A phenylalanine in a surface loop is the residue to watch in this site. It is large, flat and greasy, and side chains from several parts of the binder gather around it. The target is a cytochrome c domain-containing protein from Alphaproteobacteria, possibly one domain of a longer protein, and the binder is a minibinder of 71 residues. Every structure and every binding effect described here comes from computation; none has been measured.

Target sequence: MNHIILSVCTVLLFTTAASADDAFLGKQSLISLGGKLYDNHWLQSERMPPSKSYPGYPEEIDFSSSDTWRCVACHGWDYRGADGHLGQQASSALFASLRDSAGKPADEIAAVLKSGIHKEITDVLQPGQIDALSVFISVGQHDIGQVLSDGKATGSPERGKDIFEGACVSCHQEDGKAYIQGEPGDKPALGWVAVNRPAQALHKIRNGVPGADMLSLRFLPEARVIDLLAYLQTLDTEVEQ

Starting binder sequence: GYVIDLVQVKVEQDGKEYKAYEFPAHRVLFIIDDKGENVYLYNALTKKYHKVTPSLLKLVIEEAKKELEEQ

This is the structural model for those sequences.
């Protein structure tokens, strides 16, 4: 039987300040799960989505029929709905911004997720998953408008390289073109994603990926994750077979 | 925000003791092998290990120290 025996560190680095933030510490462990559920709660929950498109979902958006039932399909990787990237591609009453929900109490958000049009979408989720999604919407959203200047991440590519080598290279290799799962060439180079889909890249780096072993980097300050995004934008964007 | 609660701990597996850093708010541990050459990030929610570098752990520790000094 393996066991973990914990000895208290001889120096308690964070006792008083960490105690002031402890009301949200339990919620910190839920944010990455909430982000994976936002990405694809069907895949994260191992449940089958409907096979037909969500009623009235715009044909201009290049999602498969089943993918139109994901949170991201209506709210976007930038969480801006009609005010973000989705609204640039099509007009739809389904597209709503989540930006005004940032900072709201998680239980208020949970009530919305269990009502109205969301009830049919989220009824497969357990209460703990609703809580995780609610916490993500409240405190887990990135703000892509504060991250980019003219399409470029505002961080340090030099610091980002250290993080990429430390956390990413074992799976993606140095050129950012490898994936552990999938066929060679089936998935875009990380450089391409960082350049062309930076909000999506940032979301996945911060939360991990549903159905995969990609870790969440939320244990780093957001500024360091932005440094990583800046480095990824320097990688080659093309995949060769 | 970013939350720092990093605690230096010891862990045991198969009679061996390993130095580690626990991040309870994120439910992860950084476990250092007995030679100090490899670092593994253990996610307690998924029960999976991810090989990372010692330089990443050093960065994480440096960020924790900065937060403490700002208080």
């Amino acid at each position: 039987m393996n066991h973990i025996i914990l000895s208290v560190c001889t120096v308690l680095l964070f006792t008083t300040a960490a105690s002031a933030d402890d009301a949200f510490l339990g919620k910190q462990s839920l944010i990455s799960l909430g982000g994976k559920l936002y990405d694809n709660h069907w895949l994260q929950s191992e449940r089958m989505p409907p096979s037909k498109s969500y009623p009235g979902y715009p044909e201009e958006i290049d999602f498969s029929s089943s993918d139109t039932w994901r949170c991201v399909a209506c709210h976007g990787w930038d969480y801006r709905g009609a005010d973000g990237h989705l609204g640039q591609q099509a007009s739809s009453a389904l597209f709503a911004s989540l930006r005004d929900s940032a900072g709201k109490p998680a239980d208020e958000i949970a009530a919305v997720l269990k009502s109205g049009i969301h009830k049919e979408i989220t009824d497969v989720l357990q209460p703990g998953q609703i809580d995780a999604l609610s916490v993500f919407i409240s405190v887990g959203q990135h703000d892509i408008g504060q991250v980019l200047s003219d399409g470029k991440a505002t961080g340090s590519p030099e610091r980002g390289k250290d993080i990429f080598e430390g956390a990413c290279v074992s799976c993606h290799q140095e050129d950012g073109k490898a994936y552990i799962q999938g066929e060679p060439g089936d998935k875009p180079a990380l450089g391409w994603v960082a350049v062309n889909r930076p909000a999506q890249a940032l979301h996945k780096i911060r939360n991990g990926v549903p159905g995969a072993d990609m870790l969440s980097l939320r244990f780093l300050p957001e500024a360091r994750v932005i440094d990583l995004l800046a480095y990824l934008q320097t990688l080659d964007t093309e995949v060769e077979q | 925000g970013y939350v720092i609660d990093l605690v230096q701990v010891k862990v045991e597996q198969d009679g061996k003791e390993y130095k580690a850093y626990e991040f309870p708010a994120h439910r992860v541990l950084f476990i250092i092998d007995d030679k100090g050459e490899n670092v593994y990030l253990y996610n307690a929610l998924t029960k999976k290990y991810h090989k990372v570098t010692p330089s990443l752990l050093k960065l994480v520790i440096e960020e924790a120290k900065k937060e403490l000094e700002e208080q």

The phenylalanine is Phe219 of the target. In the starting design, the binder's Tyr2, Phe23, His26, Phe30, Leu41 and Val60 all touch it. Around this greasy center lie polar contacts. Binder Lys48 forms a salt bridge with target Asp213, and binder Glu63 forms one with target Arg224. At one edge, the backbone of binder Thr53 hydrogen-bonds with the backbone of target Gly166. At another, binder Ala25 does the same with target Ser29. We now change the binder step by step, comparing each variant with the best design so far, the reference. For each one, try to predict the result from the old contacts before reading on.

The first variant makes one swap, Leu56Phe, in the binder's helix. Leu56 rests against target Gly166 and Ala167, a patch with very little side chain. The variant is expected to be a stronger binder than the starting design, so Phe56 enters the reference. The new ring still covers Gly166 and Ala167 and now also reaches Ile163, Phe219 and Leu220 of the target. The likely reason is size: a larger nonpolar side chain can bury more of a nonpolar surface.

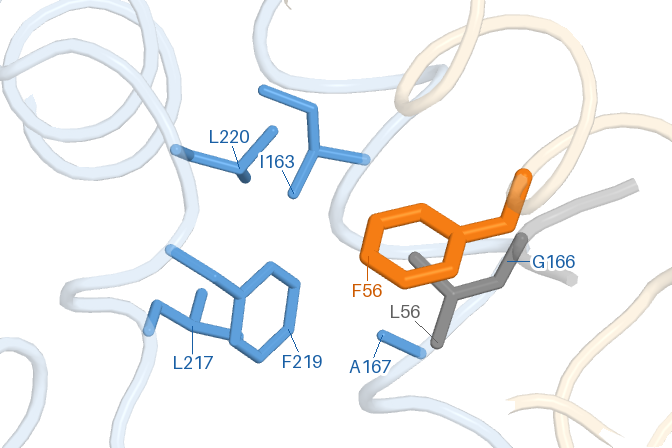
Close-up of Leu56Phe, with the old side chain in gray, the new one in orange, and target residues including Ile163, Gly166, Ala167, Phe219 and Leu220 in blue. Only one of the repeated predictions is pictured each time, with dashes for its possible hydrogen bonds; the text counts only contacts that most of the models share.

The next variant combines three swaps: Phe30Tyr and Val52Ile in the strands, and Phe56Tyr in the helix. In the reference, Phe30 touches target Phe219, Val52 touches target Ala167, and Phe56 makes the broad contact just described. Computed binding goes down by a large margin, and the reference stands. The model no longer places this binder with confidence, so there are no new contacts to read. Two of the swaps add a polar hydroxyl to a greasy contact and the third adds bulk, which may be part of the trouble, but the trio cannot tell us which swap matters.

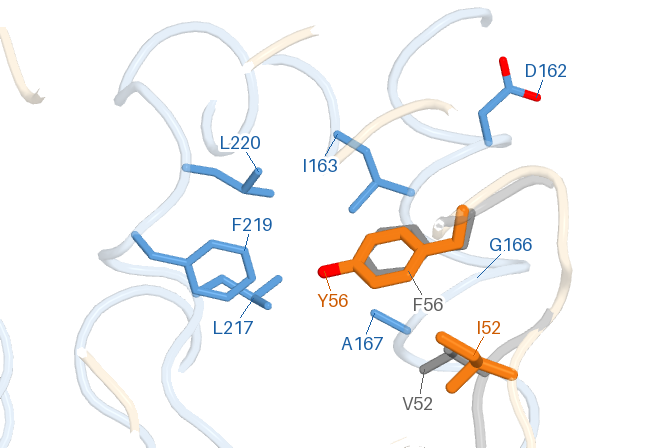
Close-up of Phe56Tyr and Val52Ile, with target residues including Ile163, Gly166, Ala167, Phe219 and Leu220.

Now three loop positions change together: Tyr2Asp, Gln13Val and Ala25Glu. Tyr2 hydrogen-bonds through its side chain to the backbone of target Phe219 and lies against Phe219, Leu220 and Pro221. Gln13 hydrogen-bonds to the backbone of target His3 and touches Ile4, while Ala25 touches target Gln28. Predicted binding hardly moves, and the reference is kept. None of the three new side chains holds a lasting contact with the target, and the binder shifts in its pose. Elsewhere, binder Val7, Asn43 and Leu45 pick up contacts with target Ile4, Leu215 and Ser32. Those gains may offset the losses, though the contacts alone don't settle it.

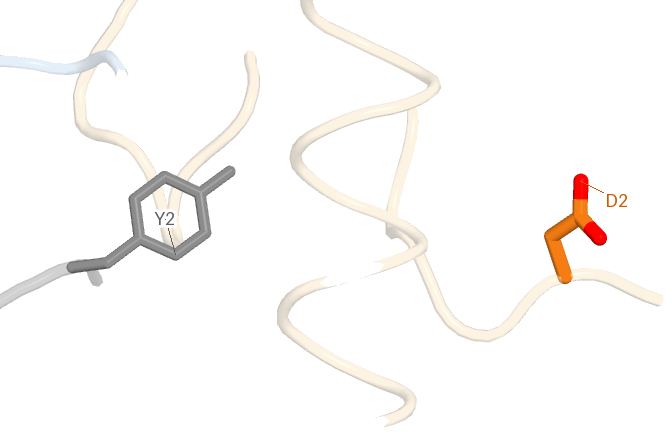
Close-up of Tyr2Asp, with the old binder laid onto the new pose and no target residue close enough to be drawn.

A single helix swap follows, Leu59Met. Leu59 sits against target Ile163. This variant is expected to bind about as well as the reference, which does not change. Met59 leaves Ile163 and touches target Leu220 instead. One flexible, nonpolar side chain has replaced another, so a similar result is reasonable.

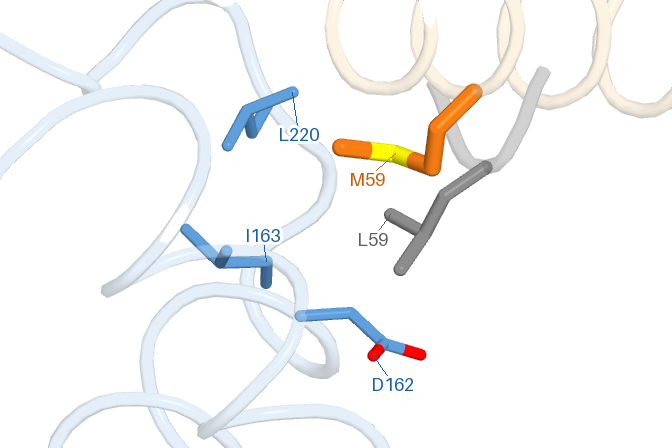
Close-up of Leu59Met, with target residues Asp162, Ile163 and Leu220.

The next trio is Ala25Leu, Phe56Tyr and Glu63Phe. Ala25 touches target Gln28, Phe56 covers its wide nonpolar patch, and Glu63 pairs with target Arg224 while also touching Pro221. The variant is expected to be a weaker binder, and the reference remains. Leu25 finds no lasting partner. Tyr56 keeps Gly166 and Ala167 but loses Ile163, Phe219 and Leu220. Phe63 touches Ile163, Leu220 and Arg224, but it has no charge with which to form the salt bridge. Losing that charge pair may contribute, as may the narrower reach at position 56; the swaps came together, so neither can be singled out.

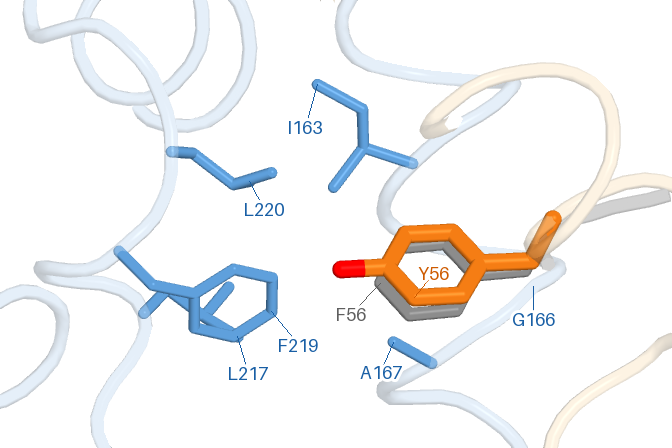
Close-up of Phe56Tyr, with target residues including Ile163, Gly166, Ala167, Phe219 and Leu220.

Position 52 is now tested alone with Val52Tyr. Valine here is a small strand residue touching target Ala167, right beside Thr53 and its backbone bond to Gly166. Computed binding falls far below the reference, which is retained. Tyr52 still touches Ala167 and adds Leu215, yet Thr53 loses both its backbone hydrogen bond and its contact with Gly166. The probable cause is bulk: a large ring in a tight place seems to cost the neighboring contacts more than it gains.

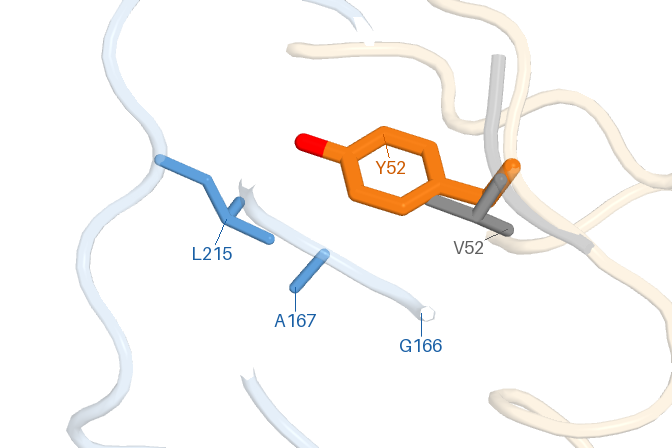
Close-up of Val52Tyr, with the old binder laid onto the new pose and target residues Gly166, Ala167 and Leu215.

Three neighbors change next: Ala25Glu, His26Asn and Arg27Asp. Ala25 touches target Gln28; His26 touches Gln28, Arg218 and Phe219; Arg27 lies against Ser29. With this set, computed binding goes up, and all three swaps join the reference. Asp27 hydrogen-bonds through its side chain to the backbone of target Gly26 and also hydrogen-bonds with Ser29. Asn26 keeps Gln28 and Phe219, while Glu25 only grazes Lys27 and Gln28. Binder Phe23 and Phe30 lose their contact with Phe219, so the gain is not a matter of more greasy surface. The new hydrogen bonds of Asp27 are a plausible source, but the three swaps are not separated here.

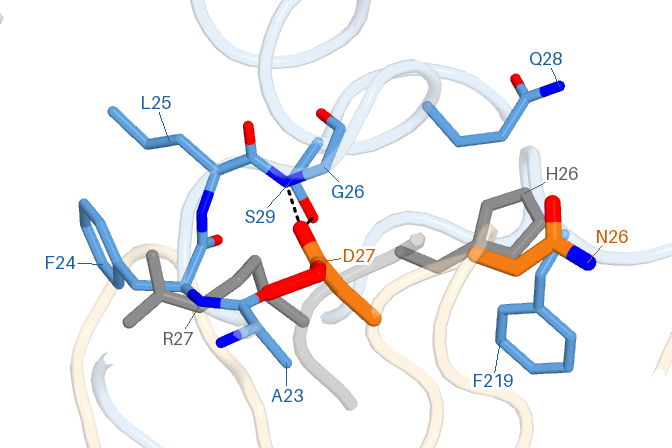
Close-up of Arg27Asp and His26Asn, with the old binder laid onto the new pose and target residues including Leu25, Gly26, Gln28, Ser29 and Phe219.

From this new reference, the next variant makes Asp14Phe, His50Lys and Phe56Ala. Asp14 touches target Met1. His50 hydrogen-bonds to the backbone of Asp213 and touches Asp213 and Leu215. Phe56 still spans Ile163, Gly166, Ala167, Phe219 and Leu220. A much weaker binder is predicted, so nothing is carried forward. Phe14 has no lasting contact, Lys50 turns to the backbone of target Ala167, and Ala56 reaches only Gly166. The lost nonpolar cover at position 56 is the most visible change and a likely contributor, though not an isolated one.

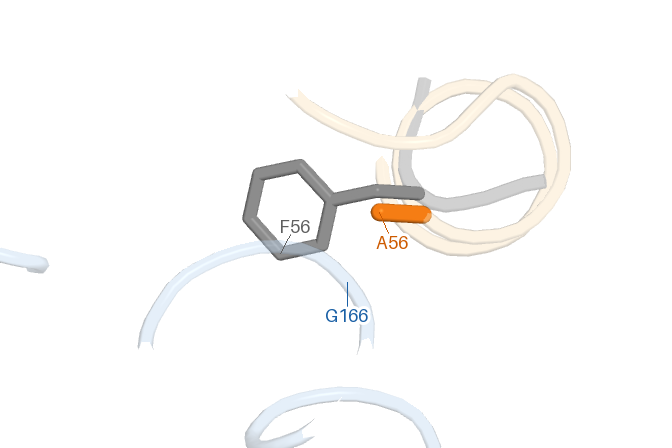
Close-up of Phe56Ala, with the old binder laid onto the new pose and target residue Gly166.

Gln13Arg is a single loop swap. In the current reference, Gln13 only skims target Met1 and His3. The computed effect is negligible, and the reference is unchanged. Arg13 has no lasting contact with the target. A side chain that did little has been replaced by one that does little, which fits the flat result.

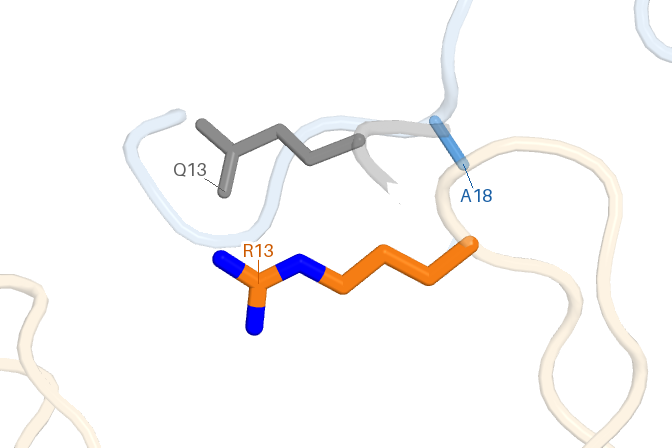
Close-up of Gln13Arg, with the old binder laid onto the new pose and target residue Ala18.

Asn43Leu tests a strand position. Asn43 hydrogen-bonds through its side chain to the backbone of target Met214 and rests on Leu215. Expected binding stays level, and the reference keeps its asparagine. Leu43 cannot make the side-chain hydrogen bond but still covers Leu215, and binder Phe30 regains target Phe219. A lost polar contact and a gained nonpolar one may roughly cancel.

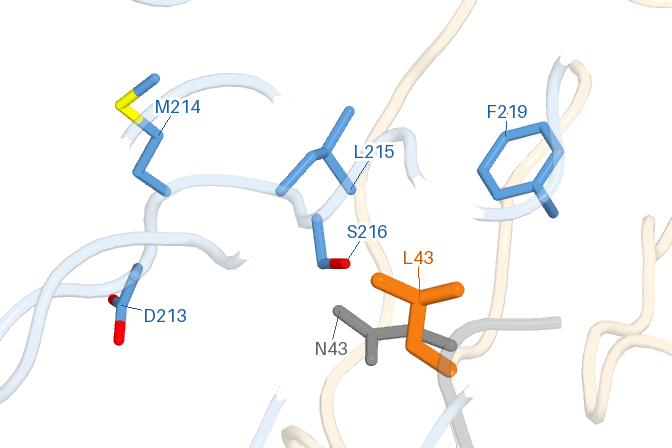
Close-up of Asn43Leu, with target residues including Asp213, Met214, Leu215 and Phe219.

Another trio comes next: Asn26His, Tyr42Ile and Leu45Trp. Asn26 touches target Gln28 and Phe219, Tyr42 has no lasting contact, and Leu45 lies across Leu25, Ser29, Ser32, Leu33 and Lys36. The prediction is a near tie, and the swaps are not kept. His26 touches Gln28, Arg218 and Phe219, and its backbone hydrogen-bonds to Ser29. Ile42 remains without a partner. Trp45 narrows its contacts to target Phe24 and Leu25. Glu25 gains backbone hydrogen bonds with Lys27, Gln28 and Ser29, so gains and losses are mixed, and the contacts don't show how they balance.

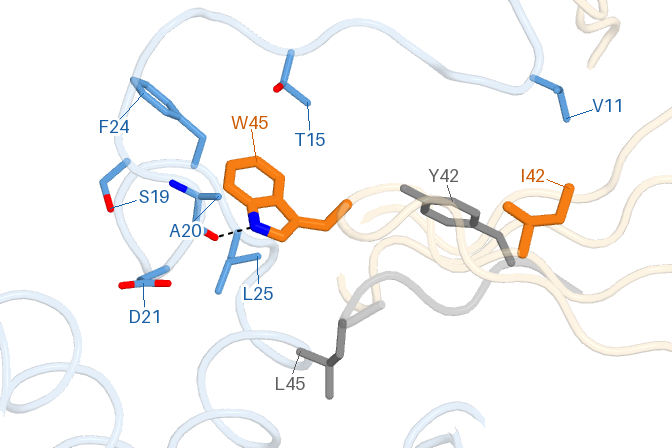
Close-up of Leu45Trp and Tyr42Ile, with the old binder laid onto the new pose and target residues including Val11, Ser19, Phe24 and Leu25.

Lys48Leu, Leu59Val and Val60Pro are then made together. Lys48 forms the salt bridge with target Asp213, Leu59 lightly brushes Asp162, Ile163 and Leu220, and Val60 touches Phe219. Computed binding drops sharply, and the reference holds. Again the model gives no trustworthy placement, so no new contacts can be compared. Proline is a poor fit inside a helix, and leucine cannot replace the charge of lysine; either could matter, and the trio does not say which.

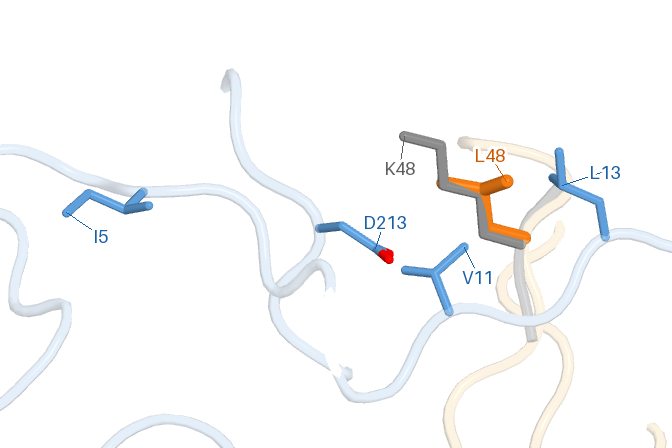
Close-up of Lys48Leu, with target residues Ile5, Val11, Leu13 and Asp213.

Val9Thr changes a strand residue that has no lasting target contact in the reference. The variant is predicted to match the reference, and valine stays. Thr9 just grazes target Ile4, Ile5 and Leu6. The two side chains are similar in size, and with so little contact on either side, a small effect is unsurprising.

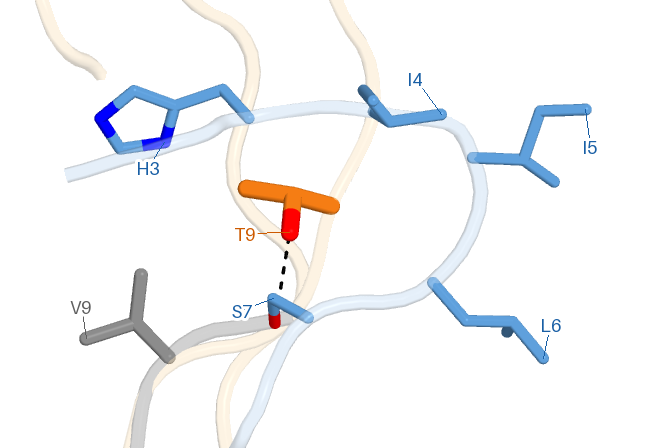
Close-up of Val9Thr, with the old binder laid onto the new pose and target residues including Ile4, Ile5 and Leu6.

Position 45 is now tested alone with Leu45Val, a trim of one carbon. Leu45 lies against target Leu25, Ser29, Ser32, Leu33 and Lys36. Computed binding goes up, and Val45 joins the reference. Surprisingly, Val45 touches only Leu25. Meanwhile Glu25 gains backbone hydrogen bonds with Lys27, Gln28 and Ser29, and binder Lys66 is no longer close to the like-charged Arg224. Those changes may help, but the same backbone bonds appeared with Trp45 in a variant that gained nothing, so the contacts do not fully explain the result.

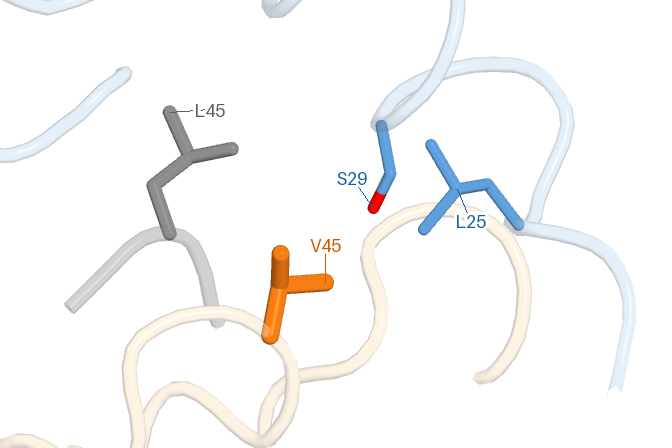
Close-up of Leu45Val, with the old binder laid onto the new pose and target residues Leu25 and Ser29.

Next door to the changed loop, Pro24Phe is made alone. Pro24 barely meets target Gly26. The variant is expected to be a weaker binder, and proline is retained. Phe24 does reach target Phe219, and Asp27 gains hydrogen bonds to the backbones of Lys27 and Gln28. But Glu25 loses all three of its backbone hydrogen bonds. The larger side chain probably disturbs the loop, and one more aromatic contact does not make up for it.

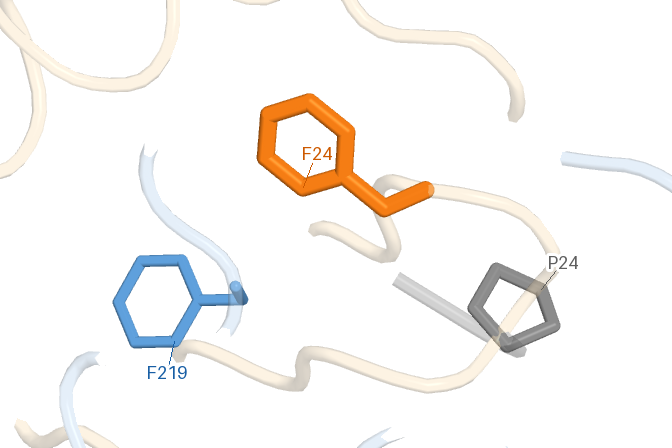
Close-up of Pro24Phe, with the old binder laid onto the new pose and target residue Phe219.

His50Tyr returns to a strand position. His50 touches target Asp213 and Leu215. The computed difference is too small to count, so histidine remains. Tyr50 keeps both neighbors and adds a side-chain hydrogen bond to the backbone of Asp213, but binder Lys66 again comes near Arg224. The added bond and the returning like charge may offset each other.

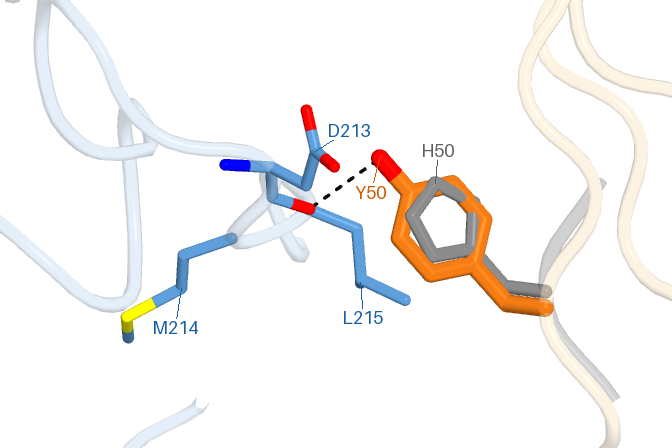
Close-up of His50Tyr, with target residues Asp213, Met214 and Leu215.

The best design is therefore the reference with Val45. It differs from the start by Leu56Phe, Ala25Glu, His26Asn, Arg27Asp and Leu45Val, and it is predicted to be a far stronger binder than the starting design.

Best binder sequence: GYVIDLVQVKVEQDGKEYKAYEFPENDVLFIIDDKGENVYLYNAVTKKYHKVTPSFLKLVIEEAKKELEEQ

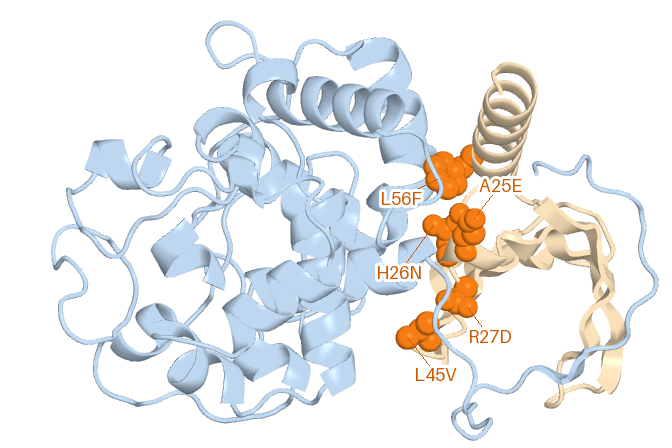
The whole complex of the best design, with the target in pale blue, the binder in pale orange, and the side chains that differ from the start as orange spheres.

What does this target want from a binder? The predictions favor a broad nonpolar contact around target Phe219 and Leu220, and binder position 56 carries much of it. Phenylalanine there outdoes leucine in a direct comparison. Tyrosine and alanine appear only in variants that lose, always with other swaps, so avoiding them is sensible but less certain. Position 52, beside Gly166 and Ala167, calls for a small side chain: valine is favored, tyrosine is strongly disfavored on its own, and isoleucine was tried only within a losing trio.

Facing target residues 25 to 29, the predictions favor a polar loop, with Glu25, Asn26 and Asp27 as a set. Their separate shares are unknown, and Ala25Glu also appeared in a trio that made no difference. Next to them, keep Pro24 rather than phenylalanine. At position 45, valine beats leucine, even though it touches less; contact count is a poor guide there.

Charge is worth matching: a positive Lys48 toward Asp213 and a negative Glu63 toward Arg224. Swaps to nonpolar residues at these positions occurred only in losing trios, so this lesson is tentative, as is the caution against proline at helix position 60. Other positions look more forgiving. Val9Thr, Gln13Arg, Asn43Leu, His50Tyr and Leu59Met each change little alone, which makes them poor places to look for large gains with similar swaps.